# Substitutions in a nanobody directed at a bacterial DUF4180 protein

## The starting design

The starting design is a 118-residue nanobody (VHH) modelled against a bacterial DUF4180 domain-containing protein, whose sequence here may represent a single domain.

Target: MEIIEHSLKGIKVAEVISNEIIIQNLEDAIDLMGNIYYQGFDKLILYQKNITADFFDLKTKLAGDILQKFAQYQLPLIIIGDFSIYSSKSLNDFIYESNQGRQVRFQSSLNEALNVL

Starting binder: EVQLQESGGGLVQAGGSLRLSCAASGSTFSDNISGWYRQAPGKQREVVAVILRNGSTNYVDSVKGRFTISRDNAKNTVYLQMNSLKPEDTAVYYCNVLVRGRTFRLEWGKGTLVTVSS

Folding the sequences together gives this model.
């Protein structure tokens, strides 16, 4: 796992780069949040491909559990990916509602992720 | 409440070795992110070495190949083996641990002085 730092107006943002699933379960998410916090980052960018597919199946409750922890630890999250591939109404509504706030956002590219910081 | 106590500091000649220990009490220390920081006179506290929950380690460039961080979960202790010491390694060394509760919180030890003479 590699971390690319983006520094904007005194805000340190961690972009996680990997060819593997980084978040398979809730403990993996908390471990990543702890690592990012320890290194002094203020915000986190993750790619869809590095998150277990179970996250995007709302019946698993994994998304809810994980995003509650990001909120608890006050670590804004941006997920980069192609979310048009999902047909679930509940997931699409969840993504839409999440994008109205600042705690978690779903963006299609790094440039878009950096513009909403 | 987590309490951290460093030991193993002291005066050593350049080229010598020291082993610092950091014992935790009052809370879980095992498999948490832990590290060693140091503060030289007149300088800001800086990271020296970090050990992640999964056991992966990272070091500041100036100590790579000379210092080794390790963890013994059974003894609830983190170590810093310091070899080939240089006068510029002179500092107060602090251990810390990332505590996962309602928030993330770094708990710090009180520090141990390492003096490396030429």

Numbering is sequential along each chain and follows no antibody scheme. Binding was never measured; all structures and effects described here come from computational prediction.

The binder rests on a helical stretch of the target running from E27 to Q39. Target Y38 is surrounded by binder I33, Y37, V50, N96 and L106, and forms hydrogen bonds with binder N96 and the backbone of binder G35. Binder L98 and F104 lie against target G34 and Y37, with F104 also reaching target M33 and Y73. Binder R53 forms a salt bridge with target D31, as does R100 with both E27 and D31. The CDR3 backbone at G101 and R102 hydrogen-bonds to the target around Q72 and Y73.

All substitutions are in the binder. Each mutant is built on and compared with the reference, the best design up to that point.

## CDR3 and the target's helical face

T103K/F104L is annotated as affinity-neutral in the prediction. Binder position 103 only grazes target Y73 as either residue. Leucine at 104 gives up target M33 and G34 but keeps Y37 and Y73, and backbone hydrogen bonds appear from L104 to target Y37 and from binder W36 to target Y38. These may offset the smaller hydrophobic surface. The starting design remains the reference.

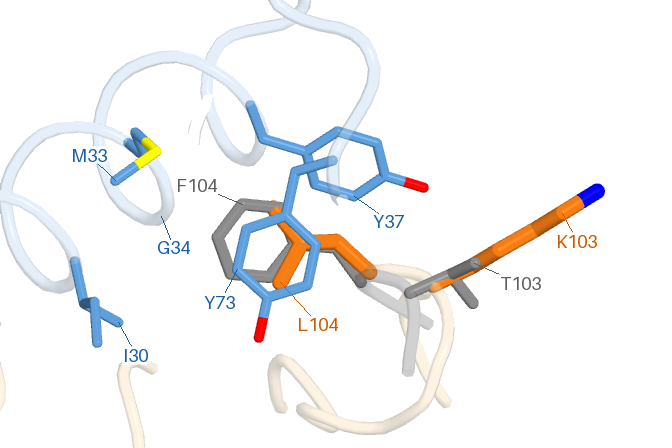
F104L and T103K near target M33, G34, Y37 and Y73, with old side chains in gray, new ones in orange and target residues in blue. Here and below, any dashes link polar atoms that lie close in one sampled model; the discussion ignores those that don't recur across predictions.

Following V50L/F104G, the binder is predicted to bind far more weakly. No reliable pose emerges, so the new contacts are unknown. Glycine removes the CDR3 ring that covered target M33, G34, Y37 and Y73, while a longer side chain at CDR2 position 50 could crowd target Y38. Either could be responsible, and neither is kept.

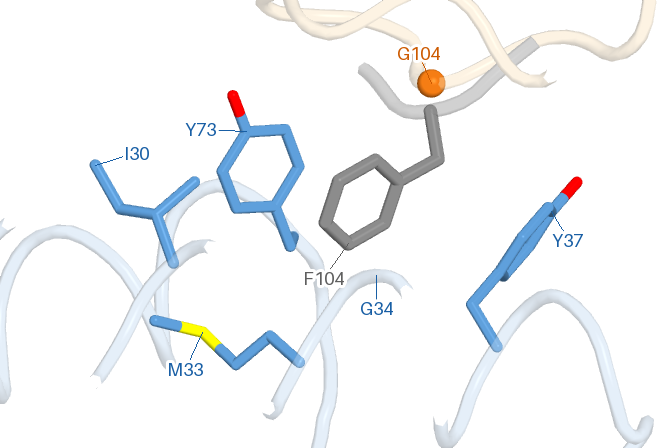
F104G near target M33, G34, Y37 and Y73, with the mutant laid onto the reference pose.

The S34V/R100I/F104I change sharply decreases predicted affinity and is discarded. The complex cannot be placed with confidence. Binder S34 had little contact with the target, but isoleucine at 100 cannot preserve the salt bridges to target E27 and D31, and a β-branched residue at 104 may fit poorly where a flat ring lay. These effects cannot be separated.

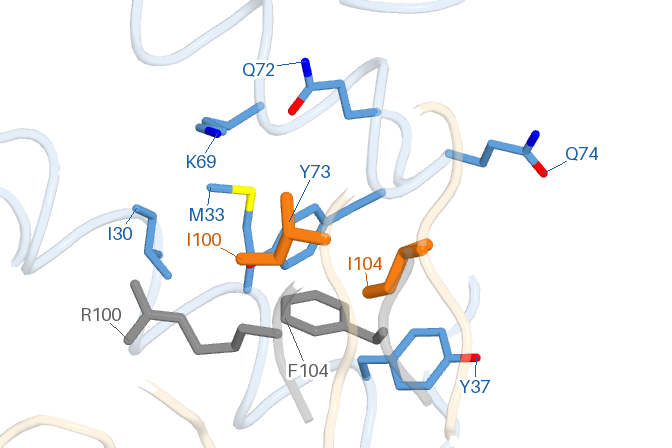
F104I and R100I with target I30, M33, Y37, Q72 and Y73.

## Target Y38 and the loops around it

I33L is predicted to stabilize the complex. Leucine in CDR1 retains the packing against target N35 and Y38 and loses that against G34. Meanwhile, framework V47 comes against target Y38, and the backbone of binder W36 hydrogen-bonds to it. Moving the side-chain branch one carbon outward may let this tyrosine settle further into the binder. The mutant becomes the reference.

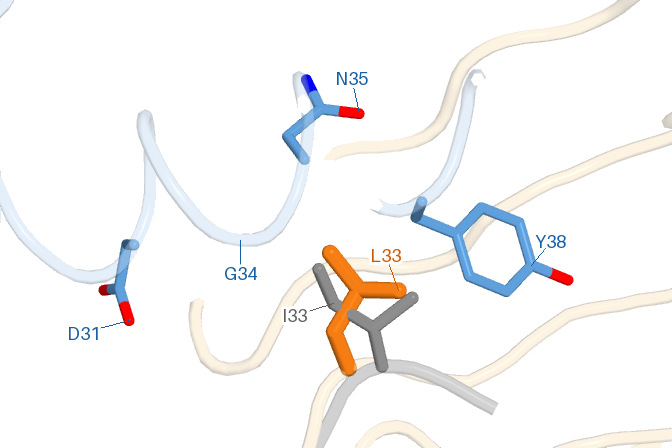
I33L beside target G34, N35 and Y38.

V50N/L98A is annotated as strongly affinity-reducing in the model. Binder N50 still lies against target Y38 and adds a hydrogen bond to target N35, and binder L106 gains contact with target Y37. However, A98 no longer covers target G34 and Y37 and only brushes Y38. The new interactions seem insufficient to repay the lost leucine packing, a more polar setting for Y38, or both. The reference stands.

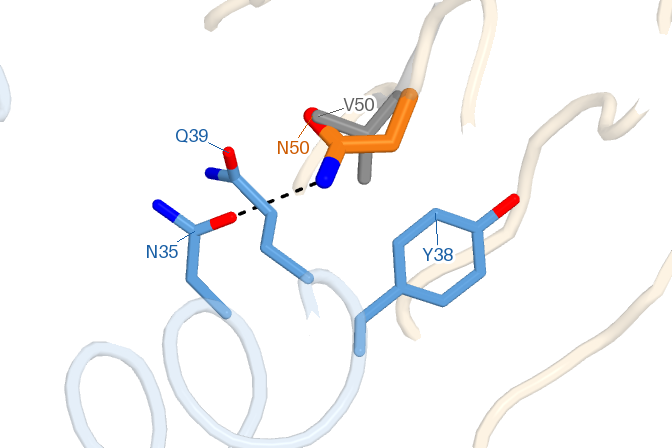
V50N with target N35, Y38 and Q39.

Following G35H/F104N, predicted binding is much weaker, and the pair is dropped. The model settles on no dependable pose. Binder G35 hydrogen-bonds to target Y38 through its backbone, so a histidine there could obstruct the tyrosine's approach. Asparagine at 104 also offers a small polar group to a largely hydrophobic patch.

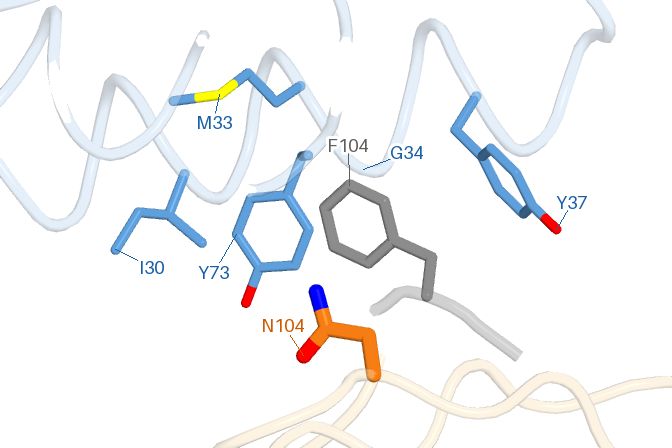
F104N near target M33, G34, Y37 and Y73, with the mutant superposed on the reference pose.

Within the binder, R102P leaves predicted affinity essentially unaltered. The backbone hydrogen bond to target Q72 persists with proline, suggesting that this CDR3 position contributes through its main chain and has little need of the arginine. The substitution is not adopted at this step.

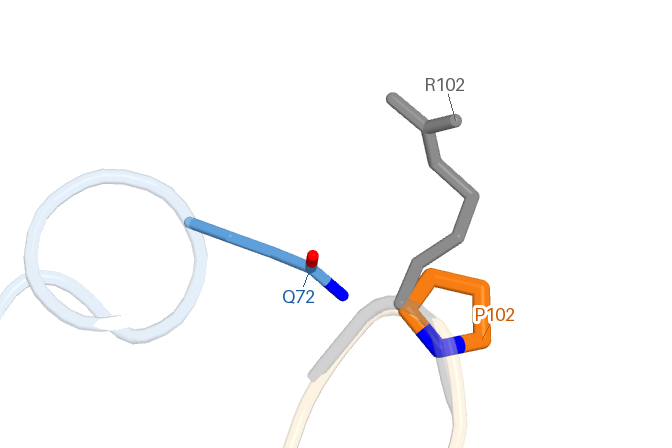
R102P next to target Q72.

R53G/F104L is predicted to destabilize the complex severely. No trustworthy pose is obtained. In the reference, binder R53 pairs with target E27 and D31, which glycine cannot do. F104L was tolerated earlier, so suspicion falls on the lost arginine, although that comparison involved a different background and an accompanying substitution. Neither change is retained.

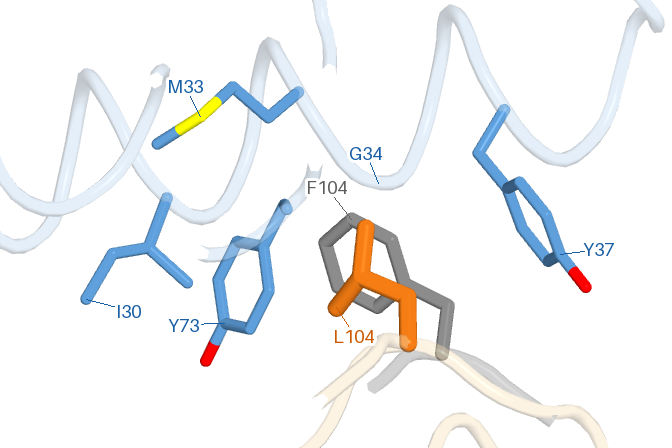
F104L with target M33, G34, Y37 and Y73.

L106A is annotated as strongly affinity-reducing by prediction and is set aside. This substitution alone leaves the binder without a credible pose. The CDR3 leucine lies against target Y38, and alanine is probably too short to maintain that wall of the pocket. The leucine may also support the loop's own conformation.

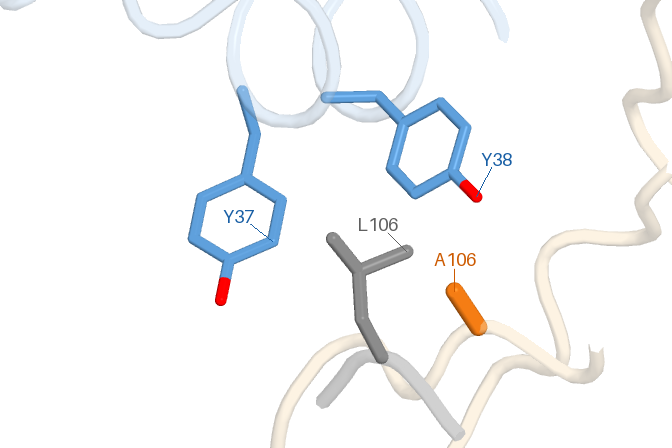
L106A beside target Y37 and Y38.

Following N96S, the binder is expected to bind more weakly, so N96 stays. Serine in this CDR3 position still packs and hydrogen-bonds with target Y38, and binder N58 gains a hydrogen bond to target N35. The contacts therefore do not explain the decline, though the shorter side chain may fit less snugly.

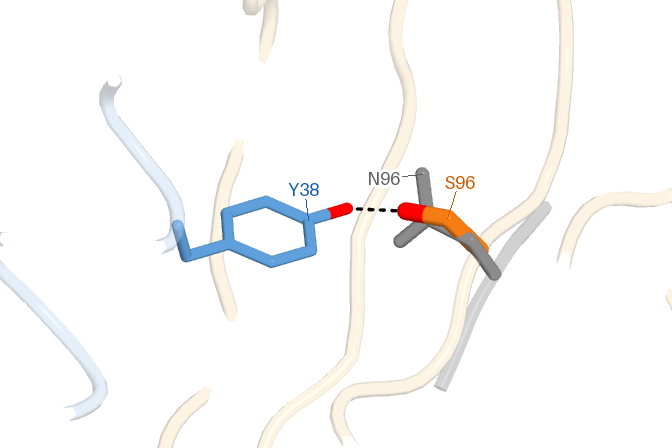
N96S against target Y38.

## CDR2 and the polar side of the interface

The N58Q/R102P change increases the binder's predicted affinity. In CDR2, N58 only skimmed target M1 and Q39, whereas Q58 hydrogen-bonds to target N35 and Q39. Binder P102 keeps its backbone bond to target Q72. Because R102P alone was neutral on the same reference, the gain most likely comes from glutamine, whose extra methylene brings the amide within reach of its partners. Both substitutions enter the reference.

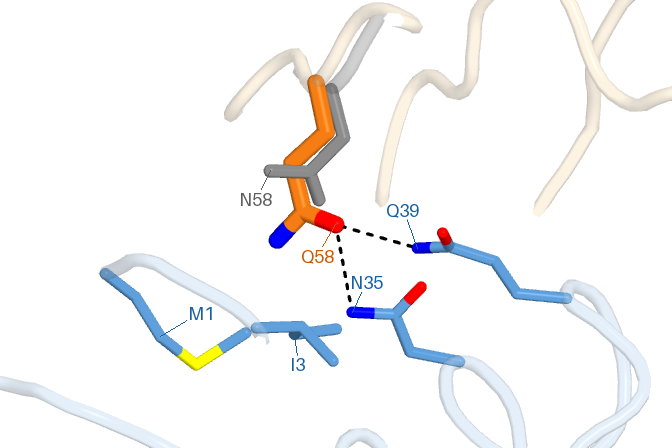
N58Q with target M1, N35 and Q39.

R53G on its own is predicted to destabilize the complex greatly. The arginine packed against target E27 and formed salt bridges with E27 and D31, while glycine makes no persistent contact. This isolates binder position 53 as a major contributor, probably through charge pairing, and suggests that R53G could account for the earlier R53G/F104L result. The arginine is retained.

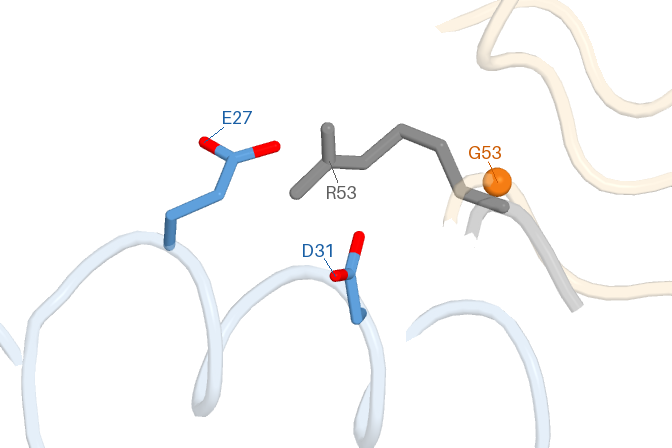
R53G near target E27 and D31.

L33P/R53L/F104Y is annotated as strongly affinity-reducing in the prediction. The pose shifts, with binder P33 now against target I30 and G34, and binder Y104 against target Y37, Y73 and Q74. Binder L53 touches target E27, I30 and D31 but cannot form salt bridges. CDR2 gains packing and backbone hydrogen bonds at target D31, and P33 bonds to target Y38 through its backbone, yet binder W36, Y37 and V47 lose interactions with that tyrosine. The rearranged interface appears a poor exchange, although no single substitution can be blamed. None is kept.

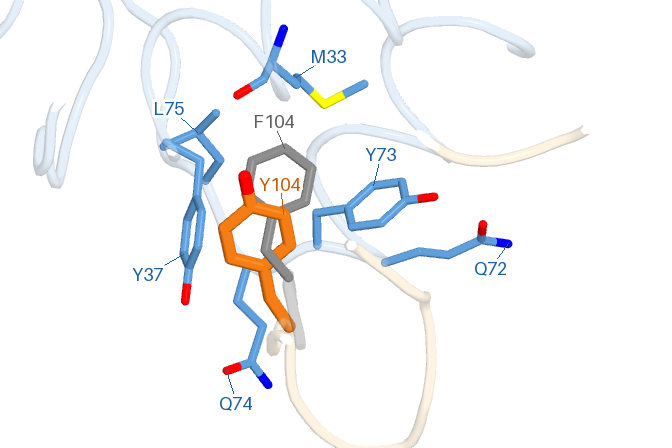
F104Y with target M33, Y37, Y73 and Q74, the reference binder being laid onto the new pose.

Following L33G/Q58E, modelled binding is far weaker. Binder G33 has no stable contact where leucine lay on target N35 and Y38, and the contacts of binder W36 and V47 with Y38 disappear. Binder E58 keeps the hydrogen bond to target Q39 but loses the one to N35, perhaps because a carboxylate cannot donate as an amide does. Both losses may contribute, and the reference is unchanged.

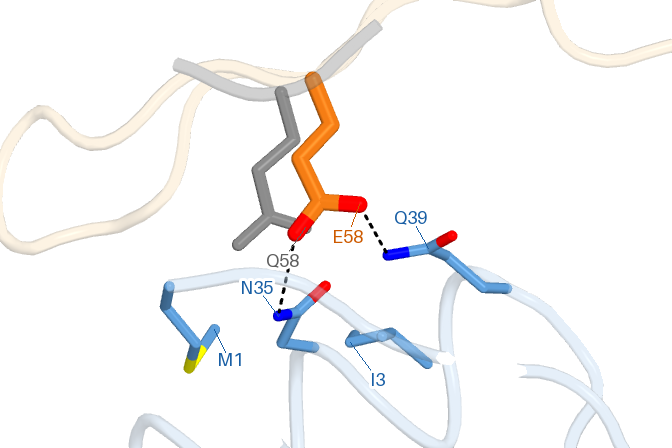
Q58E with target N35 and Q39.

Within the binder, S34Y/Q58F/L98N markedly decreases computed affinity and is not carried forward. The pose is too uncertain to interpret. Phenylalanine at 58 cannot reproduce the hydrogen bonds to target N35 and Q39, and asparagine at 98 is a polar replacement for the leucine over target G34 and Y37. The bulky tyrosine at binder position 34 might also disturb CDR1.

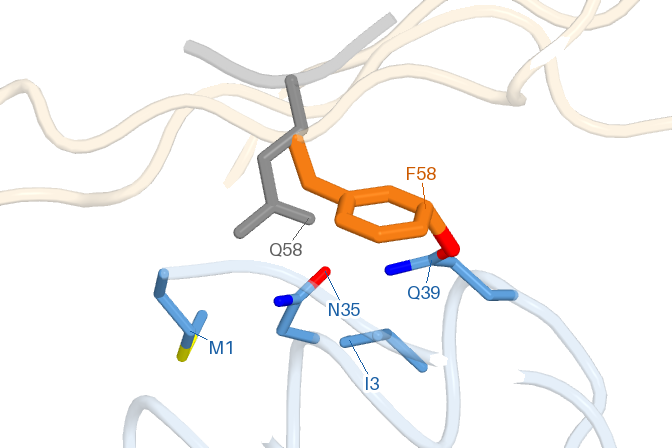
Q58F near target N35 and Q39.

## The rim and center of the interface

N32K/L52T/T103R is predicted to stabilize the complex. Binder position 32 has no lasting contact before or after, T52 merely grazes target N35 where leucine packed, and R103 lightly touches target Q74 as well as Y73. These contacts do not account for the gain. Added positive charge might suit the acidic target, but no substitution is isolated. All three join the reference.

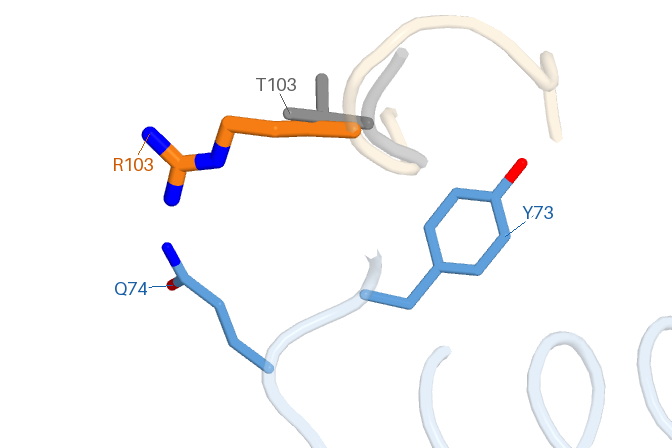
T103R beside target Y73 and Q74.

G35I/L98P is annotated as strongly affinity-reducing in the model and is rejected. No well-defined pose results. Isoleucine adds bulk where binder G35 closely approaches target Y38, while proline removes the leucine covering target G34 and Y37 and may distort the CDR3 backbone. Either could disrupt the center of the interface.

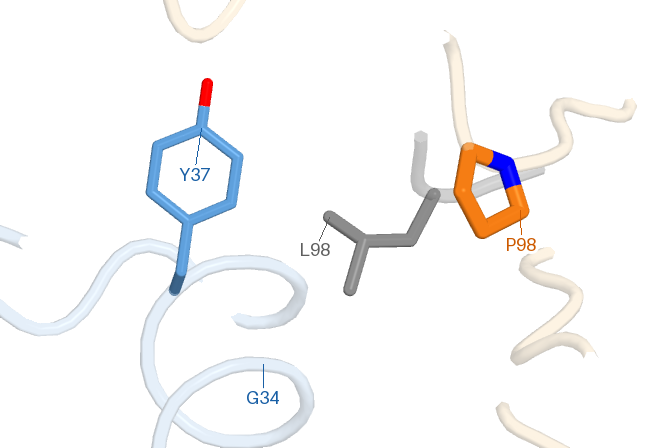
L98P near target G34 and Y37, with the mutant laid onto the reference pose.

## The final design and the target's preferences

The best design overall carries N32K/I33L/L52T/N58Q/R102P/T103R. It is predicted to bind far better than the starting design, with a confidently modelled interface.

Final binder: EVQLQESGGGLVQAGGSLRLSCAASGSTFSDKLSGWYRQAPGKQREVVAVITRNGSTQYVDSVKGRFTISRDNAKNTVYLQMNSLKPEDTAVYYCNVLVRGPRFRLEWGKGTLVTVSS

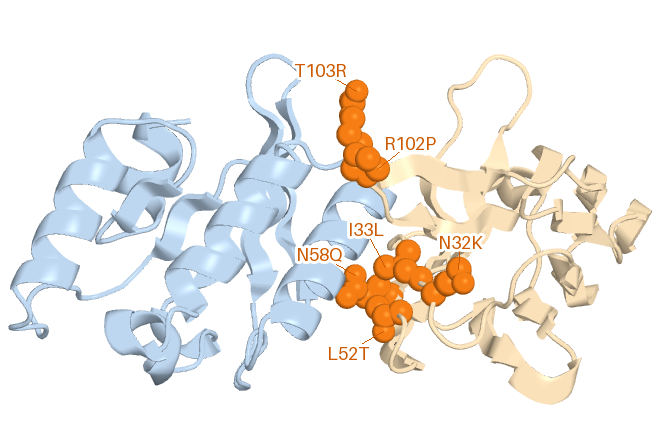
The whole final complex, with the target in pale blue, the binder in pale orange and side chains that differ from the start as orange spheres.

The predictions favor a close enclosure of target Y38. Binder L33, Y37, V47, V50 and L106 supply nonpolar walls, while N96 and the backbone at G35 and W36 supply hydrogen bonds. Single substitutions support leucine over isoleucine at 33, leucine over alanine at 106 and asparagine over serine at 96. Glycine appears safest at 35, although larger residues were tried only in combination.

Over target G34, Y37 and Y73, the predictions favor substantial hydrophobic side chains, namely binder L98 and F104, with leucine tolerated at 104 in one background. The acidic target residues E27 and D31 are best met by arginine, most clearly at binder position 53 and probably also at 100. Target N35 and Q39 suit the long, neutral amide of binder Q58. Binder positions 102 and 103 are more permissive, with the loop's tip holding target Q72 and Y73 mainly through its backbone.

The changes to avoid, on these predictions, are those that shorten the side chains around target Y38 or remove the charge facing E27 and D31. With less certainty, the same applies to bulk at binder position 35 and to small or polar residues at 98 and 104.